Interviewer: The target is an Abi-like protein from Pedobacter nyackensis: MCFELLTIGEMSHLYRGLKNNSDKKRIADFFELHPTVFTSWLHTLTYVRNICAHHSRLWNRDLAIEPELLIKPKGNWITTRYENNKRVFYFLCVLRYLLNRANPNNTMQTKIENLFLKYPTIPIKFLGIPSDGNGNLLNWKLEKIWQ

The starting antibody Fv, numbered sequentially along each chain, is: VH: DVQLQESGPSLVKPSQTLSLTCSVTGDSVASRIWSWIRKFPGNRLEYMGFVYILGETEYNPSLKSRISITRDTSKNQYYLDLNSVTTEDTATYYCANGFLEYWGQGTLVTVSA VL: DIVLTQSPATLSVTPGNSVSLSCRASQSVGKYFHWYQQKSHESPRLLIKYATDRMSGIPSRFSGSGSGTDFTLSINSVETEDFGMYFCQQFDDQPWTFGGGTKLEIK

The predicted pose of the binder on its target:
């Protein structure tokens, strides 16, 4: 997971260095994103990478920045109840969306599941996954982006 | 709810710098994209630019090097500076979020000798 | 720059009748397009985002259609509070631009 952030962080630096708005639009279009949303998401990747590089905690907190919400997503995204863009779970959805375009065979869902199986003292709900009205954690794996 | 309020002088002399403040309540200025827009007499709207969450900016090329948008996250404010103004910069100035979904009330700035 | 041409410049209508406001872009903007209403001495209010999506709290008599270069704002059964200025906006390419506006007034 942190390895994928380093690779995307390098892409963030290259994208922000581009001078031509047409080139920026073409790259964002590959990800089916508006360039301003894409830039917001790349800034969030930089922020999270810096947290990881300083060995700081990502889970069970509100992050200082909010990646832009994705308006009118084409198909494979999350429902509005998962759109708490201050929590790391939303960031994981952002990362999955980008990886699904760049590497459709990514195993990110499996890696997340295995991590919490390996470390059972850390509840997965601390990522910021919402609960239903009875306090039961929603099944995030049913969201289209994770299938 | 997020609220935006513009403040600053209502009168600026030609060749001076127009400086405006947008005060944000209900959200952090560091966490979102924020914009400036102006409306000229005669109902012409012009998008001026915005500041990203990490402090990078994008400006309307028509304003070139005259414009600066900055933030002070400790005061939860962001700012517009427009250098070397002329009477043609007389307009109502608005702050808004990044995709202009919600706007401040606007402040009229007159540029006059 | 992408030029947005709104027509007509002024539209006179009797309350209860329906109207359509047109906005044409000088090049395709896809669906990266907004409609605003602005009444006298008020800030612009976003009515329709992404060409077709009505904002929360906007009456269902307002609807948007179109993509690419040709966009329409429709108001079914105009009410007296609907009179004012209407602006279109594109945010597909920098600089983001607005149309010149359509004034909706009582006939």
């Amino acid at each position: 997971m942190c390895f994928e952030l380093l690779t995307i962080g390098e892409m963030s630096h290259l994208y922000r260095g581009l001078k031509n708005n047409s080139d920026k639009k073409r790259i964002a279009d590959f990800f089916e994103l508006h360039p301003t949303v894409f830039t917001s998401w790349l800034h969030t990747l930089t922020y999270v990478r810096n947290i990881c590089a300083h060995h700081s905690r990502l889970w069970n907190r509100d992050l200082a920045i909010e990646p832009e919400l994705l308006i009118k997503p084409k198909g494979n995204w999350i429902t509005t109840r998962y759109e708490n863009n201050k929590r790391v779970f939303y960031f994981l959805c952002v990362l999955r969306y980008l990886l699904n375009r760049a590497n459709p065979n990514n195993t990110m869902q499996t890696k997340i599941e295995n991590l919490f199986l390996k470390y059972p003292t850390i509840p997965i709900k601390f990522l910021g996954i919402p609960s239903d009205g009875n306090g039961n954690l929603l099944n995030w794996k049913l969201e289209k982006i994770w299938q | 709810d997020v609220q935006l309020q513009e403040s600053g002088p209502s009168l600026v002399k030609p060749s001076q710098t127009l400086s405006l403040t947008c005060s944000v309540t209900g959200d952090s200025v560091a966490s979102r994209i924020w914009s400036w827009i102006r409306k000229f007499p005669g109902n012409r709207l012009e998008y001026m630019g915005f500041v990203y969450i990490l402090g990078e900016t994008e400006y309307n090329p028509s304003l070139k090097s005259r414009i600066s948008i900055t933030r002070d996250t400790s005061k939860n404010q962001y700012y517009l500076d427009l250098n070397s103004v002329t009477t043609e910069d007389t307009a109502t100035y608005y702050c808004a979020n990044g995709f202009l979904e919600y706007w401040g009330q606007g402040t009229l700035v007159t540029v006059s000798a | 720059d992408i030029v947005l041409t709104q027509s007509p410049a002024t539209l006179s209508v009797t309350p209860g009748n329906s109207v359509s406001l047109s906005c044409r872009a000088s090049q395709s903007v896809g669906k990266y397009f907004h409609w605003y209403q602005q009444k006298s001495h008020e800030s612009p209010r976003l009515l329709i985002k992404y060409a077709t999506d009505r904002m929360s709290g906007i009456p269902s008599r307002f609807s948007g259609s179109g993509s690419g270069t040709d966009f329409t704002l429709s108001i079914n059964s105009v009410e007296t509070e609907d009179f004012g200025m209407y602006f279109c906006q594109q945010f597909d390419d920098q600089p983001w631009t607005f149309g010149g506006g359509t004034k909706l007034e009582i006939k």

Designer: All the structures and outcomes here are computed predictions about the interface, not measurements.

Interviewer: What does heavy R32->K, in CDR-H1, do?

Designer: Predicted binding is improved, and this variant becomes the incumbent. The lysine keeps the arginine's salt bridge to target E66 and also rests against that residue, while light K31 gains contact with target K72. The smaller cation may simply fit better beside the glutamate.

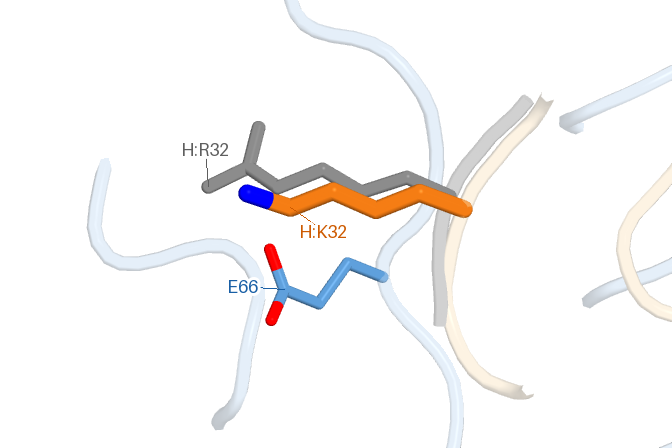
Heavy R32->K beside target E66, with the old side chain in gray, the new one in orange and the target in blue. Here and below, any dashes link polar atoms that lie close in one sampled model; the description keeps to bonds found in a majority of the models.

Interviewer: How about heavy F50->I / light Y32->F / light D92->S?

Designer: The set is predicted to be neutral, so it is not kept. Heavy I50 only grazes target T36, which the phenylalanine lies against, while light F32 keeps target H34 and adds I71. Light S92 gives up the salt bridge to target K25, but neighboring light D93 takes it over. Losses and gains may cancel.

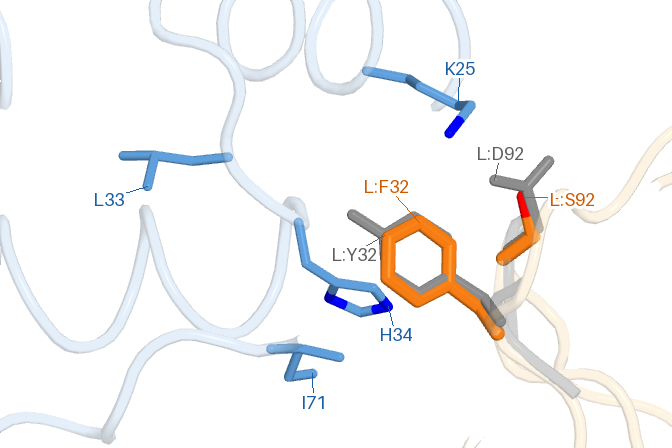
Light Y32->F / light D92->S with target K25, H34 and I71.

Interviewer: And adding a hydroxyl in CDR-H3, with heavy F99->Y?

Designer: That scores far below the incumbent. The phenylalanine sits among target H34, T36, V37 and E68. Tyrosine reaches target I71 but loses H34 and V37, and light K31 parts from target K72. I infer that this site accommodates a polar tip on the ring poorly.

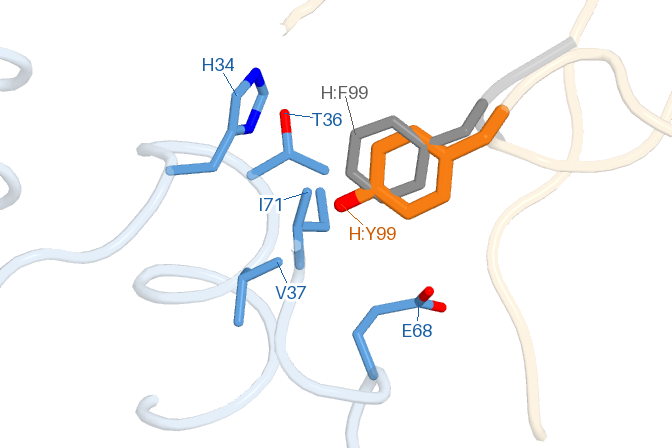
Heavy F99->Y among target H34, T36, V37, E68 and I71.

Interviewer: What happens with heavy S31->N / heavy F99->D / light F91->M?

Designer: Predicted binding is greatly reduced, and the variant cannot be placed reliably on the target. In the incumbent, heavy S31 makes a backbone hydrogen bond with target E66, and both phenylalanines touch target H34. Removing those rings and putting an acid near target E68 could be costly, but no single change can be blamed.

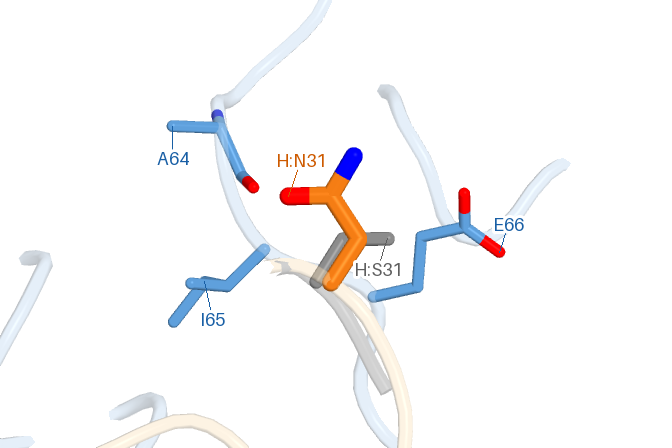
Heavy S31->N near target A64, I65 and E66, with the variant laid onto the earlier design's pose.

Interviewer: Take light T52->M / light F91->R, in CDR-L2 and CDR-L3.

Designer: The pair is expected to hurt badly, and its binding position is too uncertain to describe new contacts. Light T52 only brushes target K72, whereas light F91 lies against target H34 and hydrogen-bonds to it through the backbone. Trading that ring for a charge is the likelier cause, though the changes are not separated.

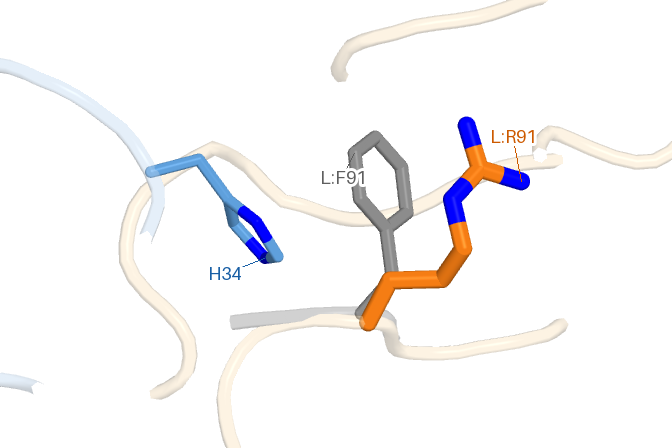
Light F91->R beside target H34.

Interviewer: Where does heavy I53->V / light Y50->I / light D92->R land?

Designer: It scores above the incumbent, and all three changes carry forward. The smaller side chains keep their partners: target H43 and I65 for heavy V53, and target I71 and K72 for light I50. Light R92 loses the salt bridge to target K25 and just skims H34.

Nearby, heavy F99 and light Y32 gain target I71, and heavy E56 switches its salt bridge from target R16 to K24. Heavy F99 lets go of target V37, and light K31 of target K72. Better enclosure of the hydrophobic I71 may explain the gain, but the credit belongs to the set.

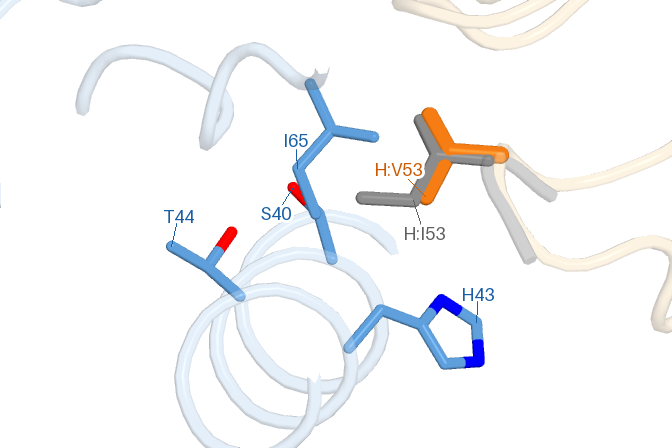
Heavy I53->V with target S40, H43, T44 and I65.

Interviewer: What about heavy Y52->H / light D53->S?

Designer: It is predicted to be strongly deleterious. In CDR-H2, the tyrosine spans target T36, T39 and H43, and the smaller histidine misses T36. Light S53 cannot keep the salt bridge to target K72, and heavy L54 loses target T46. Lost packing and lost charge pairing may both contribute.

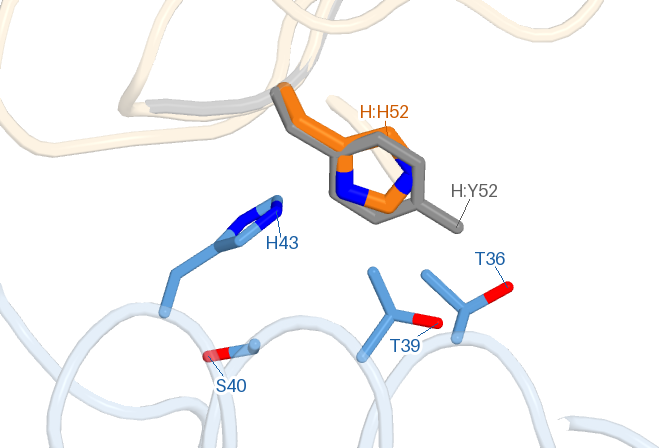
Heavy Y52->H with target T36, T39, S40 and H43.

Interviewer: How does a charge reversal in CDR-L1, light K31->D, fare?

Designer: Predicted binding is essentially unchanged, and the incumbent stays. The lysine has no lasting target contact, whereas the aspartate forms a salt bridge with target K72. But light D53 loses its own bridge to that lysine, so one acid seems merely to replace another. Heavy E56 also moves from target K24 back to R16.

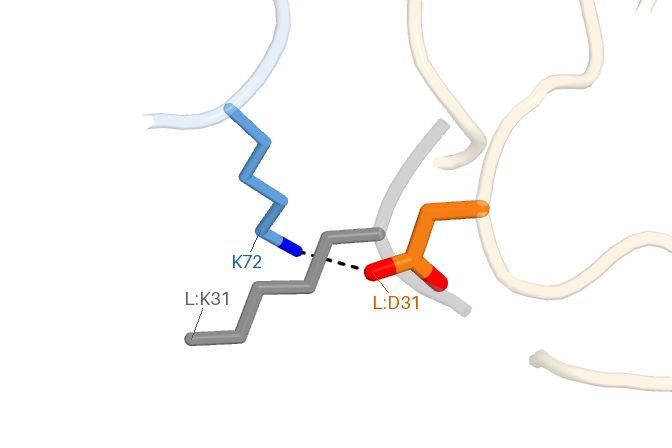
Light K31->D beside target K72.

Interviewer: And removing a hydroxyl, with heavy Y52->F?

Designer: That scores below the incumbent. The ring still meets target T36, T39 and H43, so its own contacts do not explain the drop. Elsewhere, heavy F99 regains target V37, but heavy E56 loses its bridge to target K24, and light R92 approaches the similarly positive target K25. Those electrostatic shifts may matter.

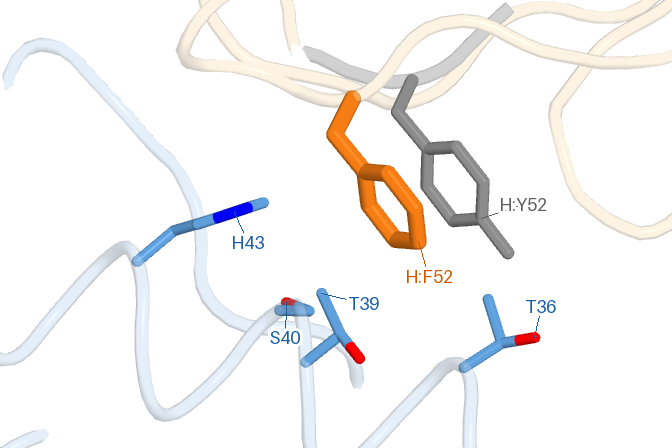
Heavy Y52->F with target T36, T39, S40 and H43.

Interviewer: What comes of heavy F99->L?

Designer: Predicted binding is reduced. Leucine holds target T36 but loses E68 and I71, and light R92 again nears target K25. Being hydrophobic is apparently not enough here, and the broad, flat ring probably supplies reach that leucine lacks.

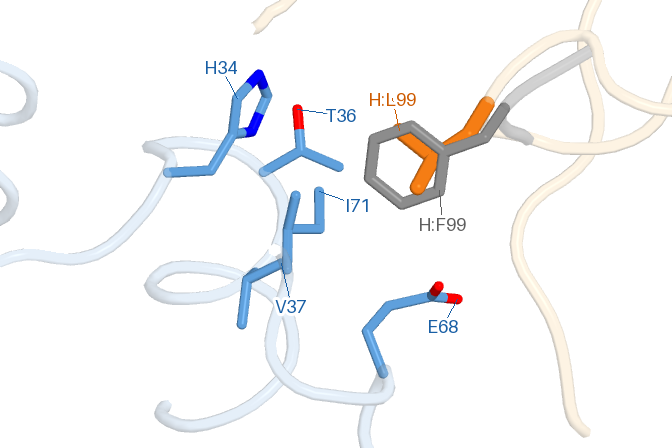
Heavy F99->L among target H34, T36, V37, E68 and I71.

Interviewer: Consider heavy S31->I / heavy I33->N / light K31->Q.

Designer: This variant scores far below the incumbent. Heavy I31 keeps the backbone hydrogen bond to target E66 and spreads across A64, I65 and E66. Heavy N33 hydrogen-bonds to target E68 where isoleucine leans on it, and light Q31 hardly reaches target K72.

Meanwhile, heavy K32 no longer rests against target E66, heavy E56 trades target K24 for R16, and light R92 nears target K25. Added bulk may unsettle CDR-H1 despite the new contacts, though that cause is not isolated.

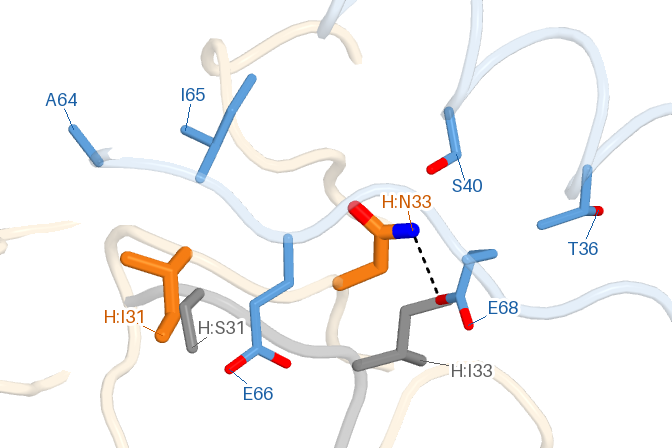
Heavy S31->I / heavy I33->N with target A64, I65, E66 and E68.

Interviewer: What does heavy F50->L do in CDR-H2?

Designer: It is predicted to be neutral, leaving the incumbent in place. The phenylalanine touches target T36, while leucine has no consistent partner on the target. That contact therefore looks dispensable.

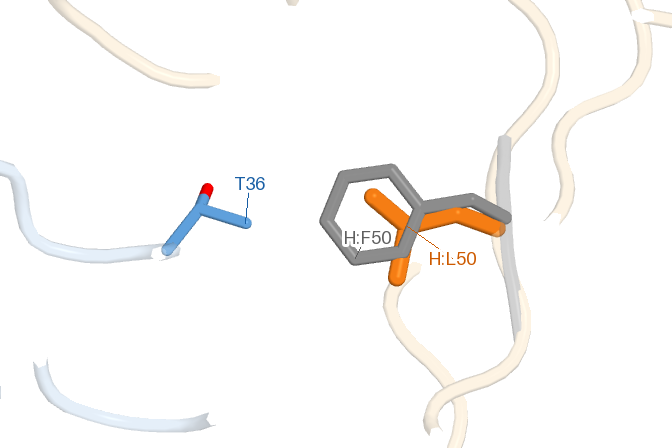
Heavy F50->L near target T36.

Interviewer: And heavy S31->Y?

Designer: Predicted binding is sharply reduced. The backbone hydrogen bond to target E66 survives, and the tyrosine lies on target A64 and E66 instead of I65. However, heavy K32 loses its close fit against target E66, heavy L54 loses target T46, and heavy E56 loses target K24. Light R92 also nears target K25. A large side chain here seems to disturb the seating of both CDR-H1 and CDR-H2.

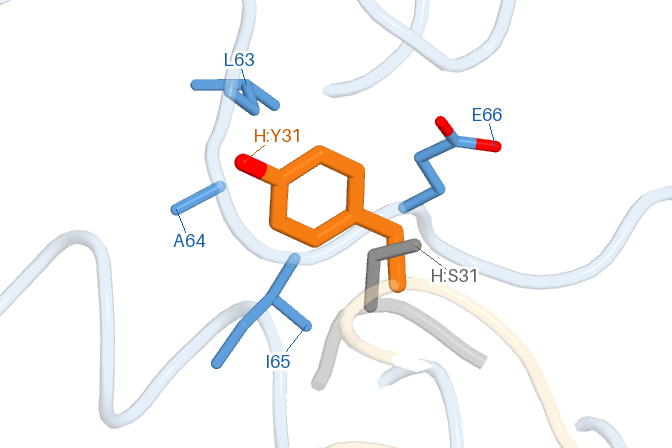
Heavy S31->Y with target L63, A64, I65 and E66.

Interviewer: How does heavy S28->R / heavy F50->L compare?

Designer: It is predicted to be beneficial and becomes the incumbent. Heavy S28 makes no stable target contact, but the long arginine reaches from CDR-H1 to hydrogen-bond with the backbone of target A64. Heavy L50 gives up target T36, and heavy S31 loses target I65. Since the leucine change alone is neutral, the arginine probably supplies the gain.

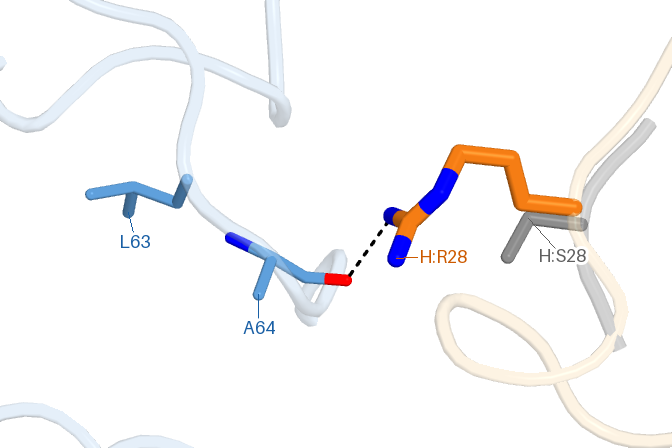
Heavy S28->R beside target L63 and A64.

Interviewer: What happens with heavy F99->G?

Designer: It is expected to hurt severely. The incumbent's ring contacts target H34, T36, E68 and I71, and the glycine variant has no dependable placement. Removing the side chain presumably leaves a gap and makes CDR-H3 more flexible.

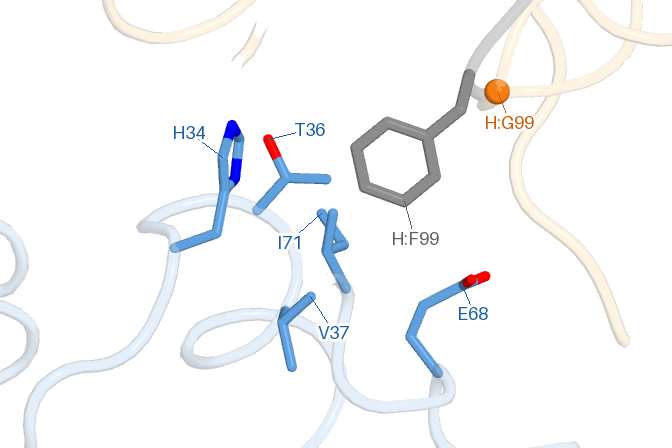
Heavy F99->G among target H34, T36, V37, E68 and I71, with the variant laid onto the earlier design's pose.

Interviewer: Which design is best overall?

Designer: The one carrying heavy S28->R / R32->K / F50->L / I53->V and light Y50->I / D92->R. It scores far above the start, with moderate confidence in its predicted interface.

Its sequence is: VH: DVQLQESGPSLVKPSQTLSLTCSVTGDRVASKIWSWIRKFPGNRLEYMGLVYVLGETEYNPSLKSRISITRDTSKNQYYLDLNSVTTEDTATYYCANGFLEYWGQGTLVTVSA VL: DIVLTQSPATLSVTPGNSVSLSCRASQSVGKYFHWYQQKSHESPRLLIKIATDRMSGIPSRFSGSGSGTDFTLSINSVETEDFGMYFCQQFRDQPWTFGGGTKLEIK

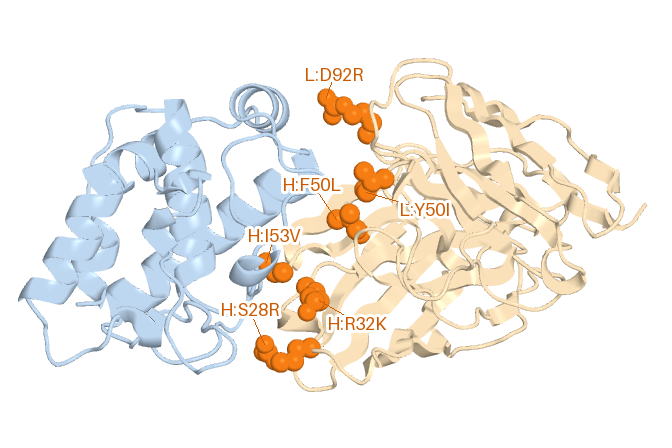
The whole final complex, with the target in pale blue, the binder in pale orange and the side chains that differ from the start as orange spheres.

Interviewer: So what does this target want from a binder?

Designer: The predictions favor phenylalanine at heavy 99, against target H34, T36, E68 and I71, and tyrosine at heavy 52, along target T36, T39 and H43. Along the target loop from A64 to E66, they favor a small serine at heavy 31 for backbone pairing, lysine at heavy 32 for the salt bridge, and probably arginine at heavy 28.

The best model also has aliphatic heavy V53 and L54 and acidic heavy E56 around target H43, aromatic light Y32 and F91 at target H34, light I50 at target I71, and light D53 paired with target K72. Their individual importance is less certain.

The predictions argue against tyrosine, leucine or glycine at heavy 99, bulk at heavy 31, and losing the hydroxyl at heavy 52. A further acid near target K72 brings no predicted gain, a reminder to weigh each new contact against those it displaces.